Designing a minibinder against a Chytridiomycetes ubiquitin-like domain-containing protein

A phenylalanine on a β-strand sits at the centre of this site, on a ubiquitin-like domain-containing protein from Chytridiomycetes. All structures and binding outcomes here come from computation, not measurement.

Target sequence, possibly one domain of the protein: MASMYLRVKRQKTTWFVEAQPQDTVQQLKTKLATTLNREKDAKDLRLQVPGKQPGTYSPLDDTAVLEQIGLVDDAVVYLSFWIAGQSNPSDGKWEPVEVPDFEPLNDEEGVEEGGSGKGKAAA

Starting binder, 83 residues: QNSSSVFIIIIEAGGYRIIILNYSSDGSAELLRRILRTILEELLENIEEVEEVEIDSENLNDEEIKAIEEFKRELERLKRLRR

Predicted starting complex, target first:
Amino acid sequence: MASMYLRVKRQKTTWFVEAQPQDTVQQLKTKLATTLNREKDAKDLRLQVPGKQPGTYSPLDDTAVLEQIGLVDDAVVYLSFWIAGQSNPSDGKWEPVEVPDFEPLNDEEGVEEGGSGKGKAAA
Amino acid sequence: QNSSSVFIIIIEAGGYRIIILNYSSDGSAELLRRILRTILEELLENIEEVEEVEIDSENLNDEEIKAIEEFKRELERLKRLRR
Repeated sequence: MASMYLRVKRQKTTWFVEAQPQDTVQQLKTKLATTLNREKDAKDLRLQVPGKQPGTYSPLDDTAVLEQIGLVDDAVVYLSFWIAGQSNPSDGKWEPVEVPDFEPLNDEEGVEEGGSGKGKAAA
Repeated sequence: QNSSSVFIIIIEAGGYRIIILNYSSDGSAELLRRILRTILEELLENIEEVEEVEIDSENLNDEEIKAIEEFKRELERLKRLRR
């Protein structure tokens, strides 16, 4: 009952990460970094949720407390990596959120039609 | 560094990778069973695309091993029903 998990999604990978409601986004990122072969530090990770406009995503502040920003058990967040610049590493950018064309199970609540017509997603 | 307080389970199915990361060391498999049930439910709609389930894990206690075995059996049962 006190334990919860979040679904962290990037491309074709989903992490199920144990978390507590009082954890911060920074703490969640630190947990994720342990699974990335130590090639990514928490600072190279960005977690995002769907933004106010469809198809947009809003990054979460590292100091935000999970329950205070509405992240509860079984919630979905999206992970992006920092992509360092070729010429100047500090001149990089964040990876855009990519939603795979895996069958639309239930991983977005603003993209579907109310029918049983599967395969209507632009593929 | 393998600590008994952390385990990682990797499940590959249908070209997708699912990673379960548990930092809890209370010895309970309750959270793991909930996670595995959720994974199974998500796989049900795409069970035909699950060719092979590879599970890599270490430092699991008896209850966690049971949960994994139950997951494997249920997945195989569902795959047979969807042939």

The binder's second strand pairs with the target through backbone hydrogen bonds, from binder R17, I19, L21 and Y23 to target K12, T14, F16 and E18. Its first helix covers target Y5 and F16, with binder R34 and E42 forming salt bridges to target D73 and R7.

Each step mutates the reference, meaning the best binder so far. Mutations carry forward only where I say so.

Step 1. Y23N/I39Q/E42M changes a strand tyrosine that contacts target E18 and K31, a helix isoleucine on target F16, and the glutamate paired with target R7. The combination is predicted to be very harmful. No reliable binding pose emerges. Putting a polar glutamine against the phenylalanine and losing the salt bridge could both contribute.

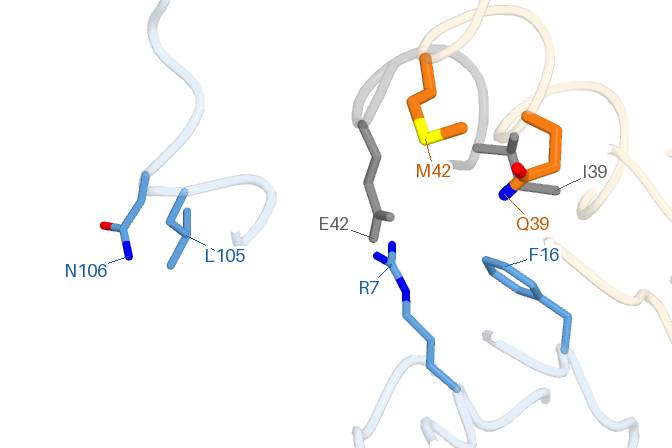
E42M and I39Q near target R7, F16 and L105, with old side chains gray, new ones orange and target residues blue. In every panel, a dashed line is a polar contact in that particular model; the text goes by what most predictions agree on, which may be fewer bonds.

Step 2. S3Y/I47G/E48L alters three loop residues, none in steady contact with the target. This is predicted to be helpful, and it becomes the reference. The new residues make no steady contacts either, although binder I8 now rests against target T35. The effect may be indirect, and no single mutation can take the credit.

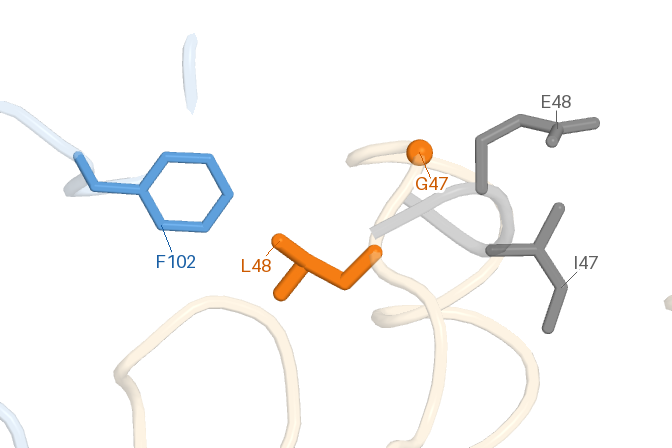
E48L and I47G near target F102, with the old binder overlaid on the new pose.

Step 3. L21V/I39F/E42D changes the helix contacts to target F16 and R7, plus a strand leucine lying against target V17, K31 and T35. The predicted effect is severely harmful. Both helix contacts survive, but the valine loses target V17, K31 and the backbone bond to E18. It may be too short, though the other mutations could share the blame.

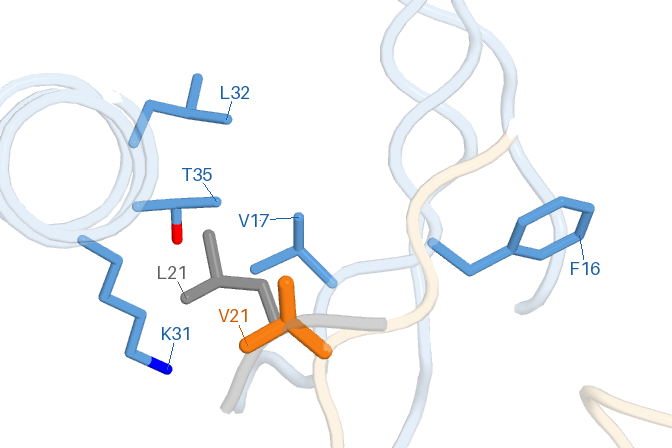
L21V among target F16, V17, K31 and T35.

Step 4. Y23F removes the hydroxyl from a strand residue that only grazes target E18 in this reference. It is predicted to be harmless, with no gain to keep. The phenylalanine makes a backbone hydrogen bond to target E18 and leans on K31, suggesting that the hydroxyl is dispensable.

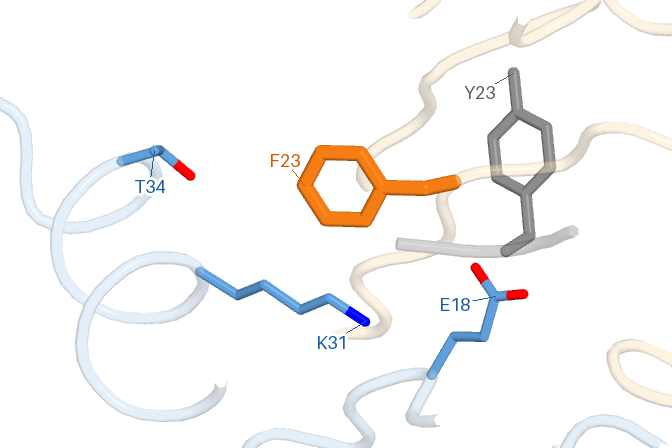
Y23F beside target E18, K31 and T34.

Step 5. G15L/R34P/I39L replaces a loop glycine brushing target K12, the helix arginine on target Y5 and D73, and the isoleucine on target F16. Together they are predicted to be very harmful. The pose shifts, the salt bridge to target D73 disappears, and binder Y16 and R17 lose their hold on target K12. Proline lacks a backbone NH and plausibly distorts the helix.

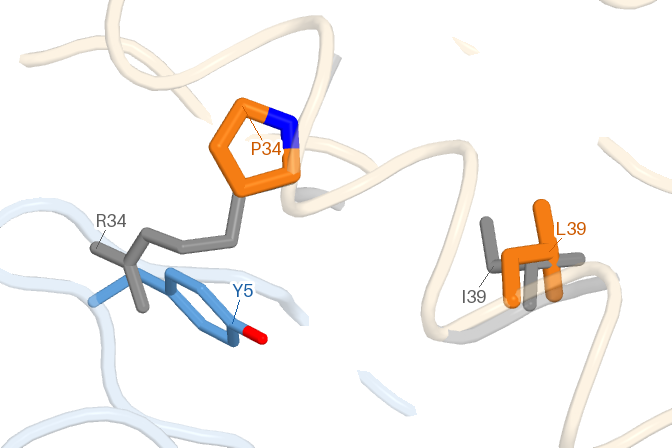
R34P and I39L near target Y5, with the old binder overlaid on the new pose.

Step 6. R17G/I18V/N22S shrinks three strand residues that touch target T13, F16 and E18, respectively. The trimming is predicted to be harmful. Glycine keeps the backbone bonds but loses target T13, valine still reaches F16, and serine hardly meets E18. Reduced packing and a more flexible strand are likely costs.

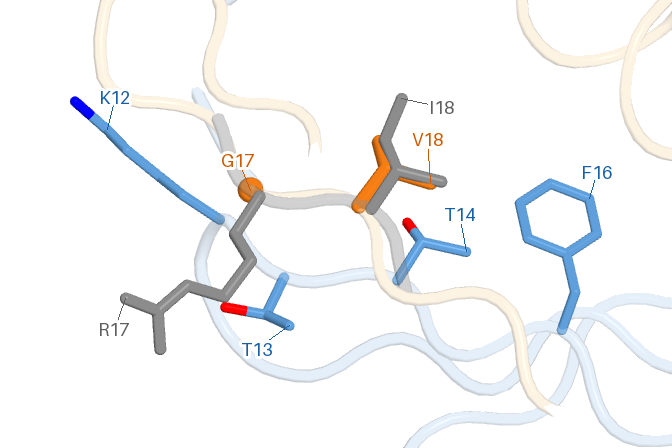
R17G and I18V along target K12, T13, T14 and F16.

Step 7. N22H/R34A/I35L changes the asparagine on target E18, the arginine paired with target D73, and a helix isoleucine on target Y5 and F16. This set is predicted to be harmless, and the reference stays. Alanine loses the arginine's contacts, leucine keeps both aromatic partners, and histidine hydrogen-bonds to target Y5 and E18. Either the salt bridge matters little or the gains offset its loss.

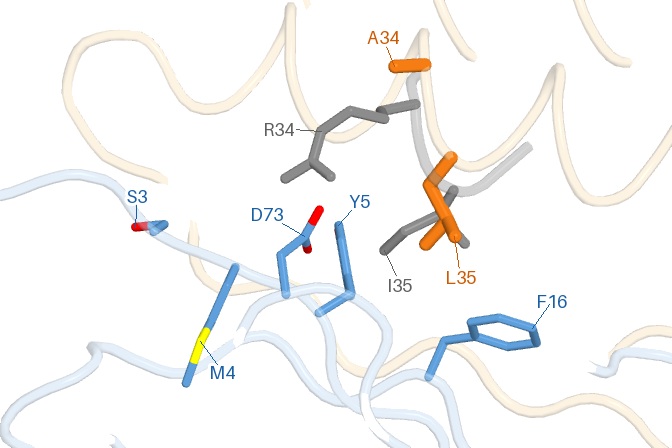
I35L and R34A near target Y5, F16 and D73.

Step 8. I19K puts a charge where the strand packs against target T13 and W15. On its own, the mutation is predicted to be harmful. Its backbone bonds persist, but both side-chain contacts go and the pose shifts. A β-branched hydrophobic residue probably suits the tryptophan's surface better than a flexible lysine does.

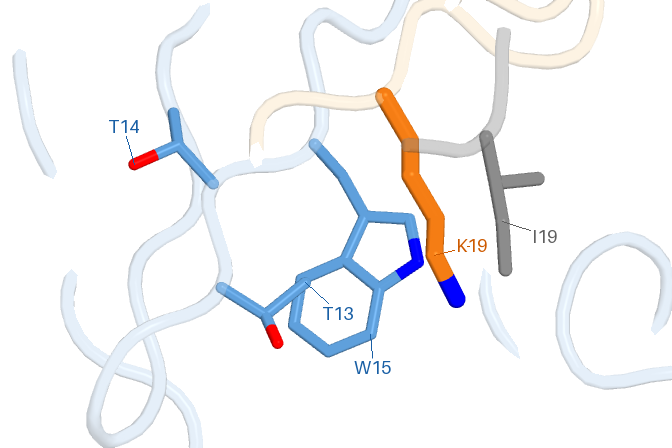
I19K beside target T13, T14 and W15.

Step 9. N2P changes a loop residue near the binder's N-terminus that has no steady target contact. The prediction is that it is harmless, and it is not kept. Proline finds no partner either, which probably explains the indifference.

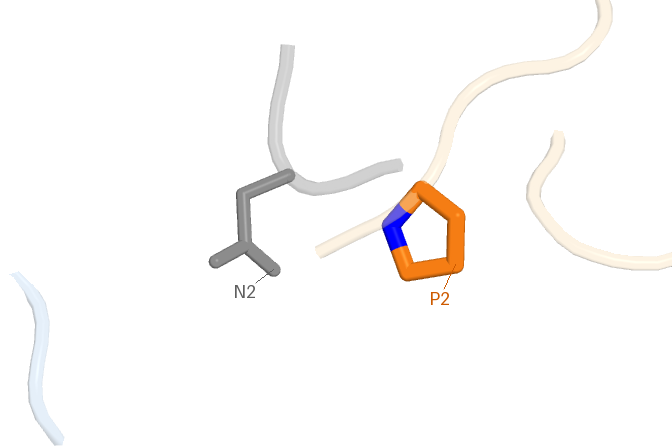
N2P, with the old binder overlaid on the new pose and no target residue close enough to draw.

Step 10. R17L/I19R/L31I alters the strand contacts to target T13 and W15, and a helix leucine on target M4, Y5 and E18. The result is predicted to be harmful. The strand's backbone bonds hold, but the new arginine touches target W15 without T13, and the isoleucine trades target Y5 for S3. As in step 8, a charge at binder position 19 may fit poorly, though here it is not isolated.

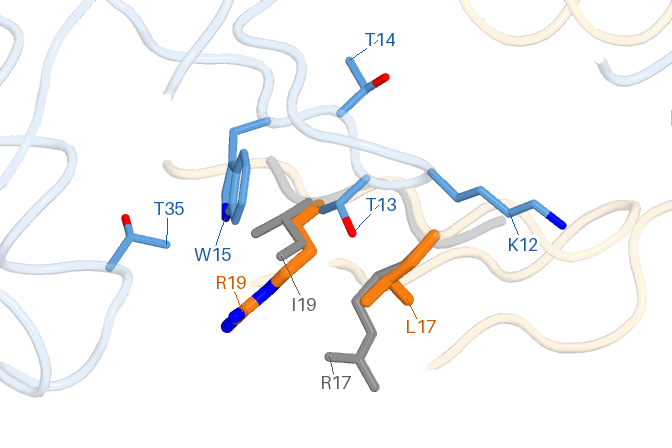
I19R and R17L near target K12, T13, W15 and T35.

Step 11. L48K revisits a loop position from step 2 that has no steady target contact. Predicted to be harmless, it leaves the reference unchanged. Lysine only skims target P104, so a hydrophobic side chain does not seem necessary here.

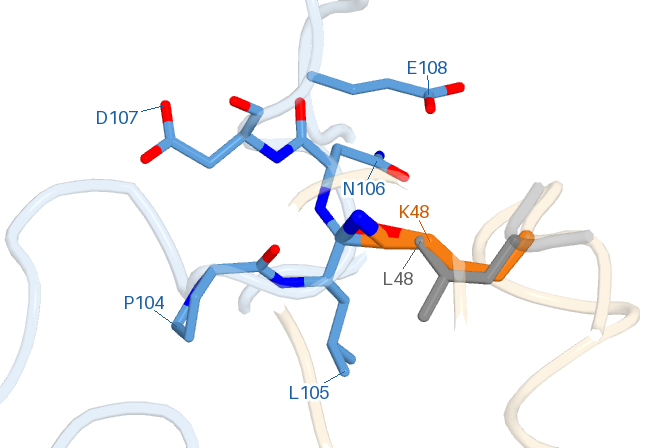
L48K near target P104 to E108, with the old binder overlaid on the new pose.

Step 12. N22V replaces the strand asparagine that rests on target E18. The swap is predicted to be helpful and joins the reference. Valine itself scarcely touches target E18, but binder Y23 now packs there, while binder I8 loosens from target T35. Valine favors β-strands more than asparagine does, so it may steady the pairing strand.

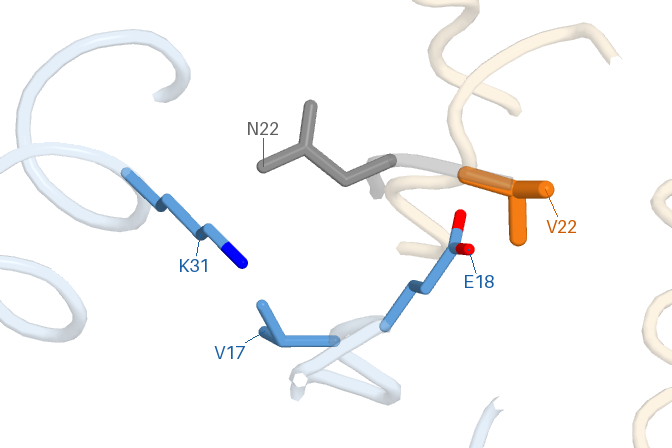
N22V beside target V17, E18 and K31.

Step 13. Y16F/Y23F/S25P changes one tyrosine on target K12 and F102, another on target E18 and K31, and a loop serine without steady contacts. The trio is predicted to be harmful. Both rings keep most contacts, and the one at position 16 adds target P100, so the interface offers little explanation. Y23F was tolerated in step 4, which points tentatively to the proline or the other lost hydroxyl.

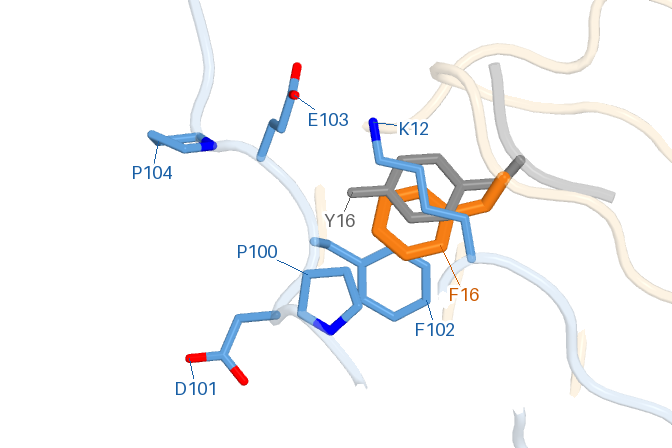
Binder Y16F near target K12, P100 and F102.

Step 14. R17M/V22K/Y23W alters both ends of the pairing strand: the arginine lies along target K12 to T14, the valine grazes E18, and the tyrosine meets E18 and K31. A strongly harmful effect is predicted. The pose shifts, methionine and tryptophan make no steady contacts, and binder Y16 and I18 lose their packing. The bulkier ring, or a lysine near target K31, might upset the pairing.

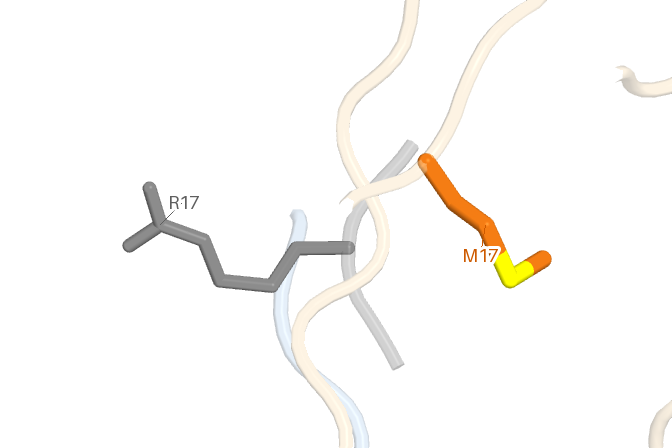
R17M, with the old binder overlaid on the new pose and no target residue close enough to draw.

Step 15. Y16I/I20W/R34Y replaces the tyrosine on target K12 and F102, a strand isoleucine just reaching target F16, and the arginine on target S3, Y5 and D73. These mutations are predicted to be very harmful. There is no trustworthy pose to inspect, but two new aromatic rings could crowd the strand and helix.

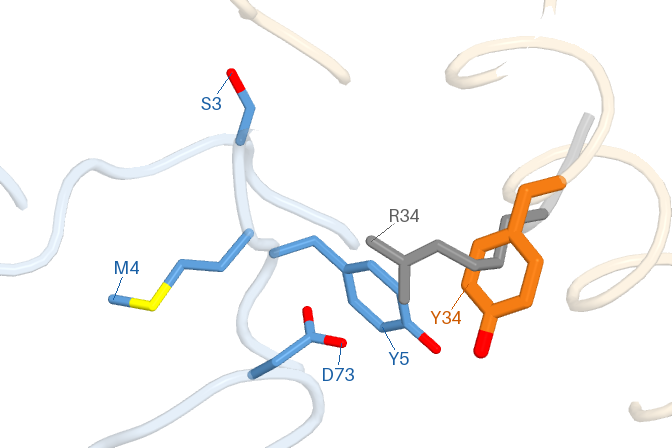
R34Y near target S3, Y5 and D73, with the variant overlaid on the earlier design's pose.

Step 16. I8A shortens a residue in the binder's first strand that only lightly touches target T35. The truncation is predicted to be harmful. Alanine has no steady target contact, but so small a loss explains little. The isoleucine may instead support the binder's own sheet.

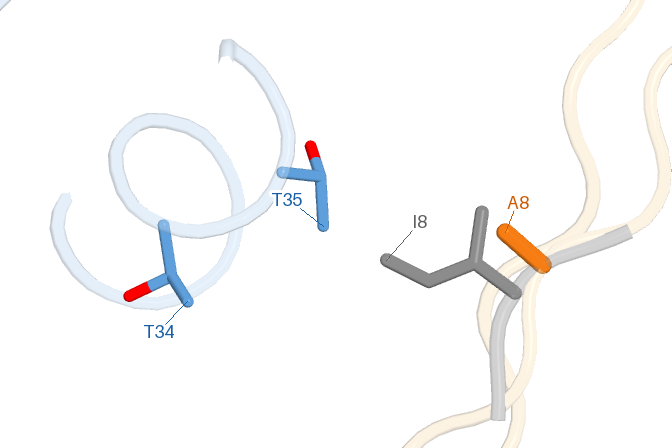
I8A near target T34 and T35.

Step 17. I19T/L31T/N46I changes the strand isoleucine on target T13, W15 and T35, the helix leucine on target Y5 and E18, and a helix asparagine on target F102. The set is predicted to be highly harmful. The binder adopts a different pose, in which its T31 hydrogen-bonds to target E18 and the other two positions lose steady contact. Making two hydrophobic contacts more polar probably undermines the original arrangement.

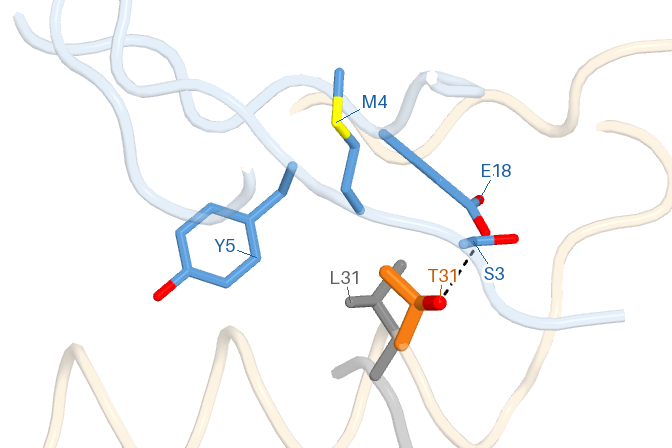
L31T among target S3, M4, Y5 and E18.

Step 18. R34I/I35W/I39L rebuilds the helix face that covers target Y5 and F16 and pairs with target D73. It is predicted to be severely harmful, and no dependable pose is found. Since step 7 tolerates losing the arginine alongside a leucine at position 35, an oversized tryptophan is a reasonable suspect, though the other two mutations are not cleared.

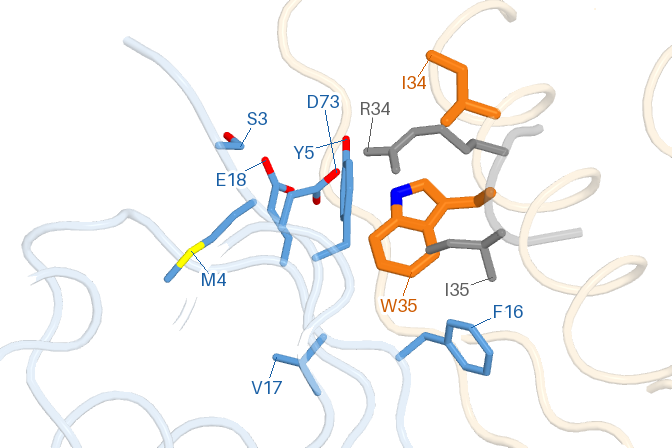
I35W and R34I near target Y5, F16 and D73.

The best design overall is the reference from step 12, carrying S3Y/N22V/I47G/E48L. It is predicted to bind far better than the starting binder, and its interface is modelled with confidence.

Final sequence: QNYSSVFIIIIEAGGYRIIILVYSSDGSAELLRRILRTILEELLENGLEVEEVEIDSENLNDEEIKAIEEFKRELERLKRLRR

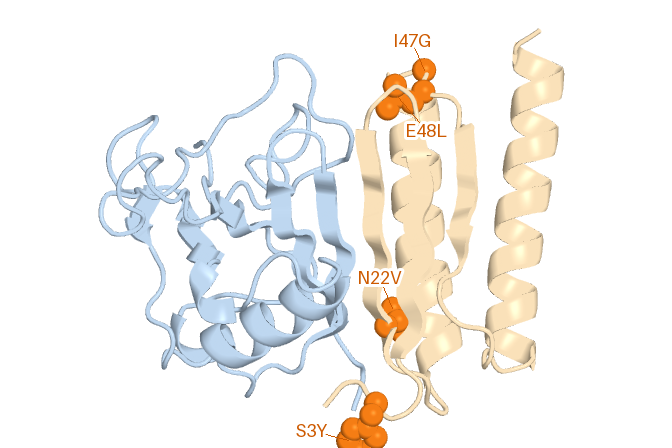
The final complex, with the target pale blue, the binder pale orange and side chains that differ from the start as orange spheres.

For this target, the predictions favor a binder strand whose backbone, at positions 17, 19, 21 and 23, pairs with target K12 through E18. The clearest side-chain preferences are β-branched and hydrophobic: isoleucine at 19 against target T13 and W15, valine at 22, and isoleucine at 8 in the first strand. Tyrosine or phenylalanine serves at 23. The best design also keeps binder Y16 on target K12 and F102, I18 on target F16, and L21 on target T35, though none is tested alone.

On the helix, the predictions favor medium-sized aliphatic residues at 31, 35 and 39, covering target Y5 and F16. Binder N46 and L48 add contacts to target F102, and the salt bridge from binder R34 appears replaceable. They disfavor a positive charge at 19 and alanine at 8. Less certainly, because these mutations come in groups, they also disfavor glycine in the pairing strand, proline in the helix, polar residues at 19, 31 or 39, and tryptophan at 20, 23 or 35.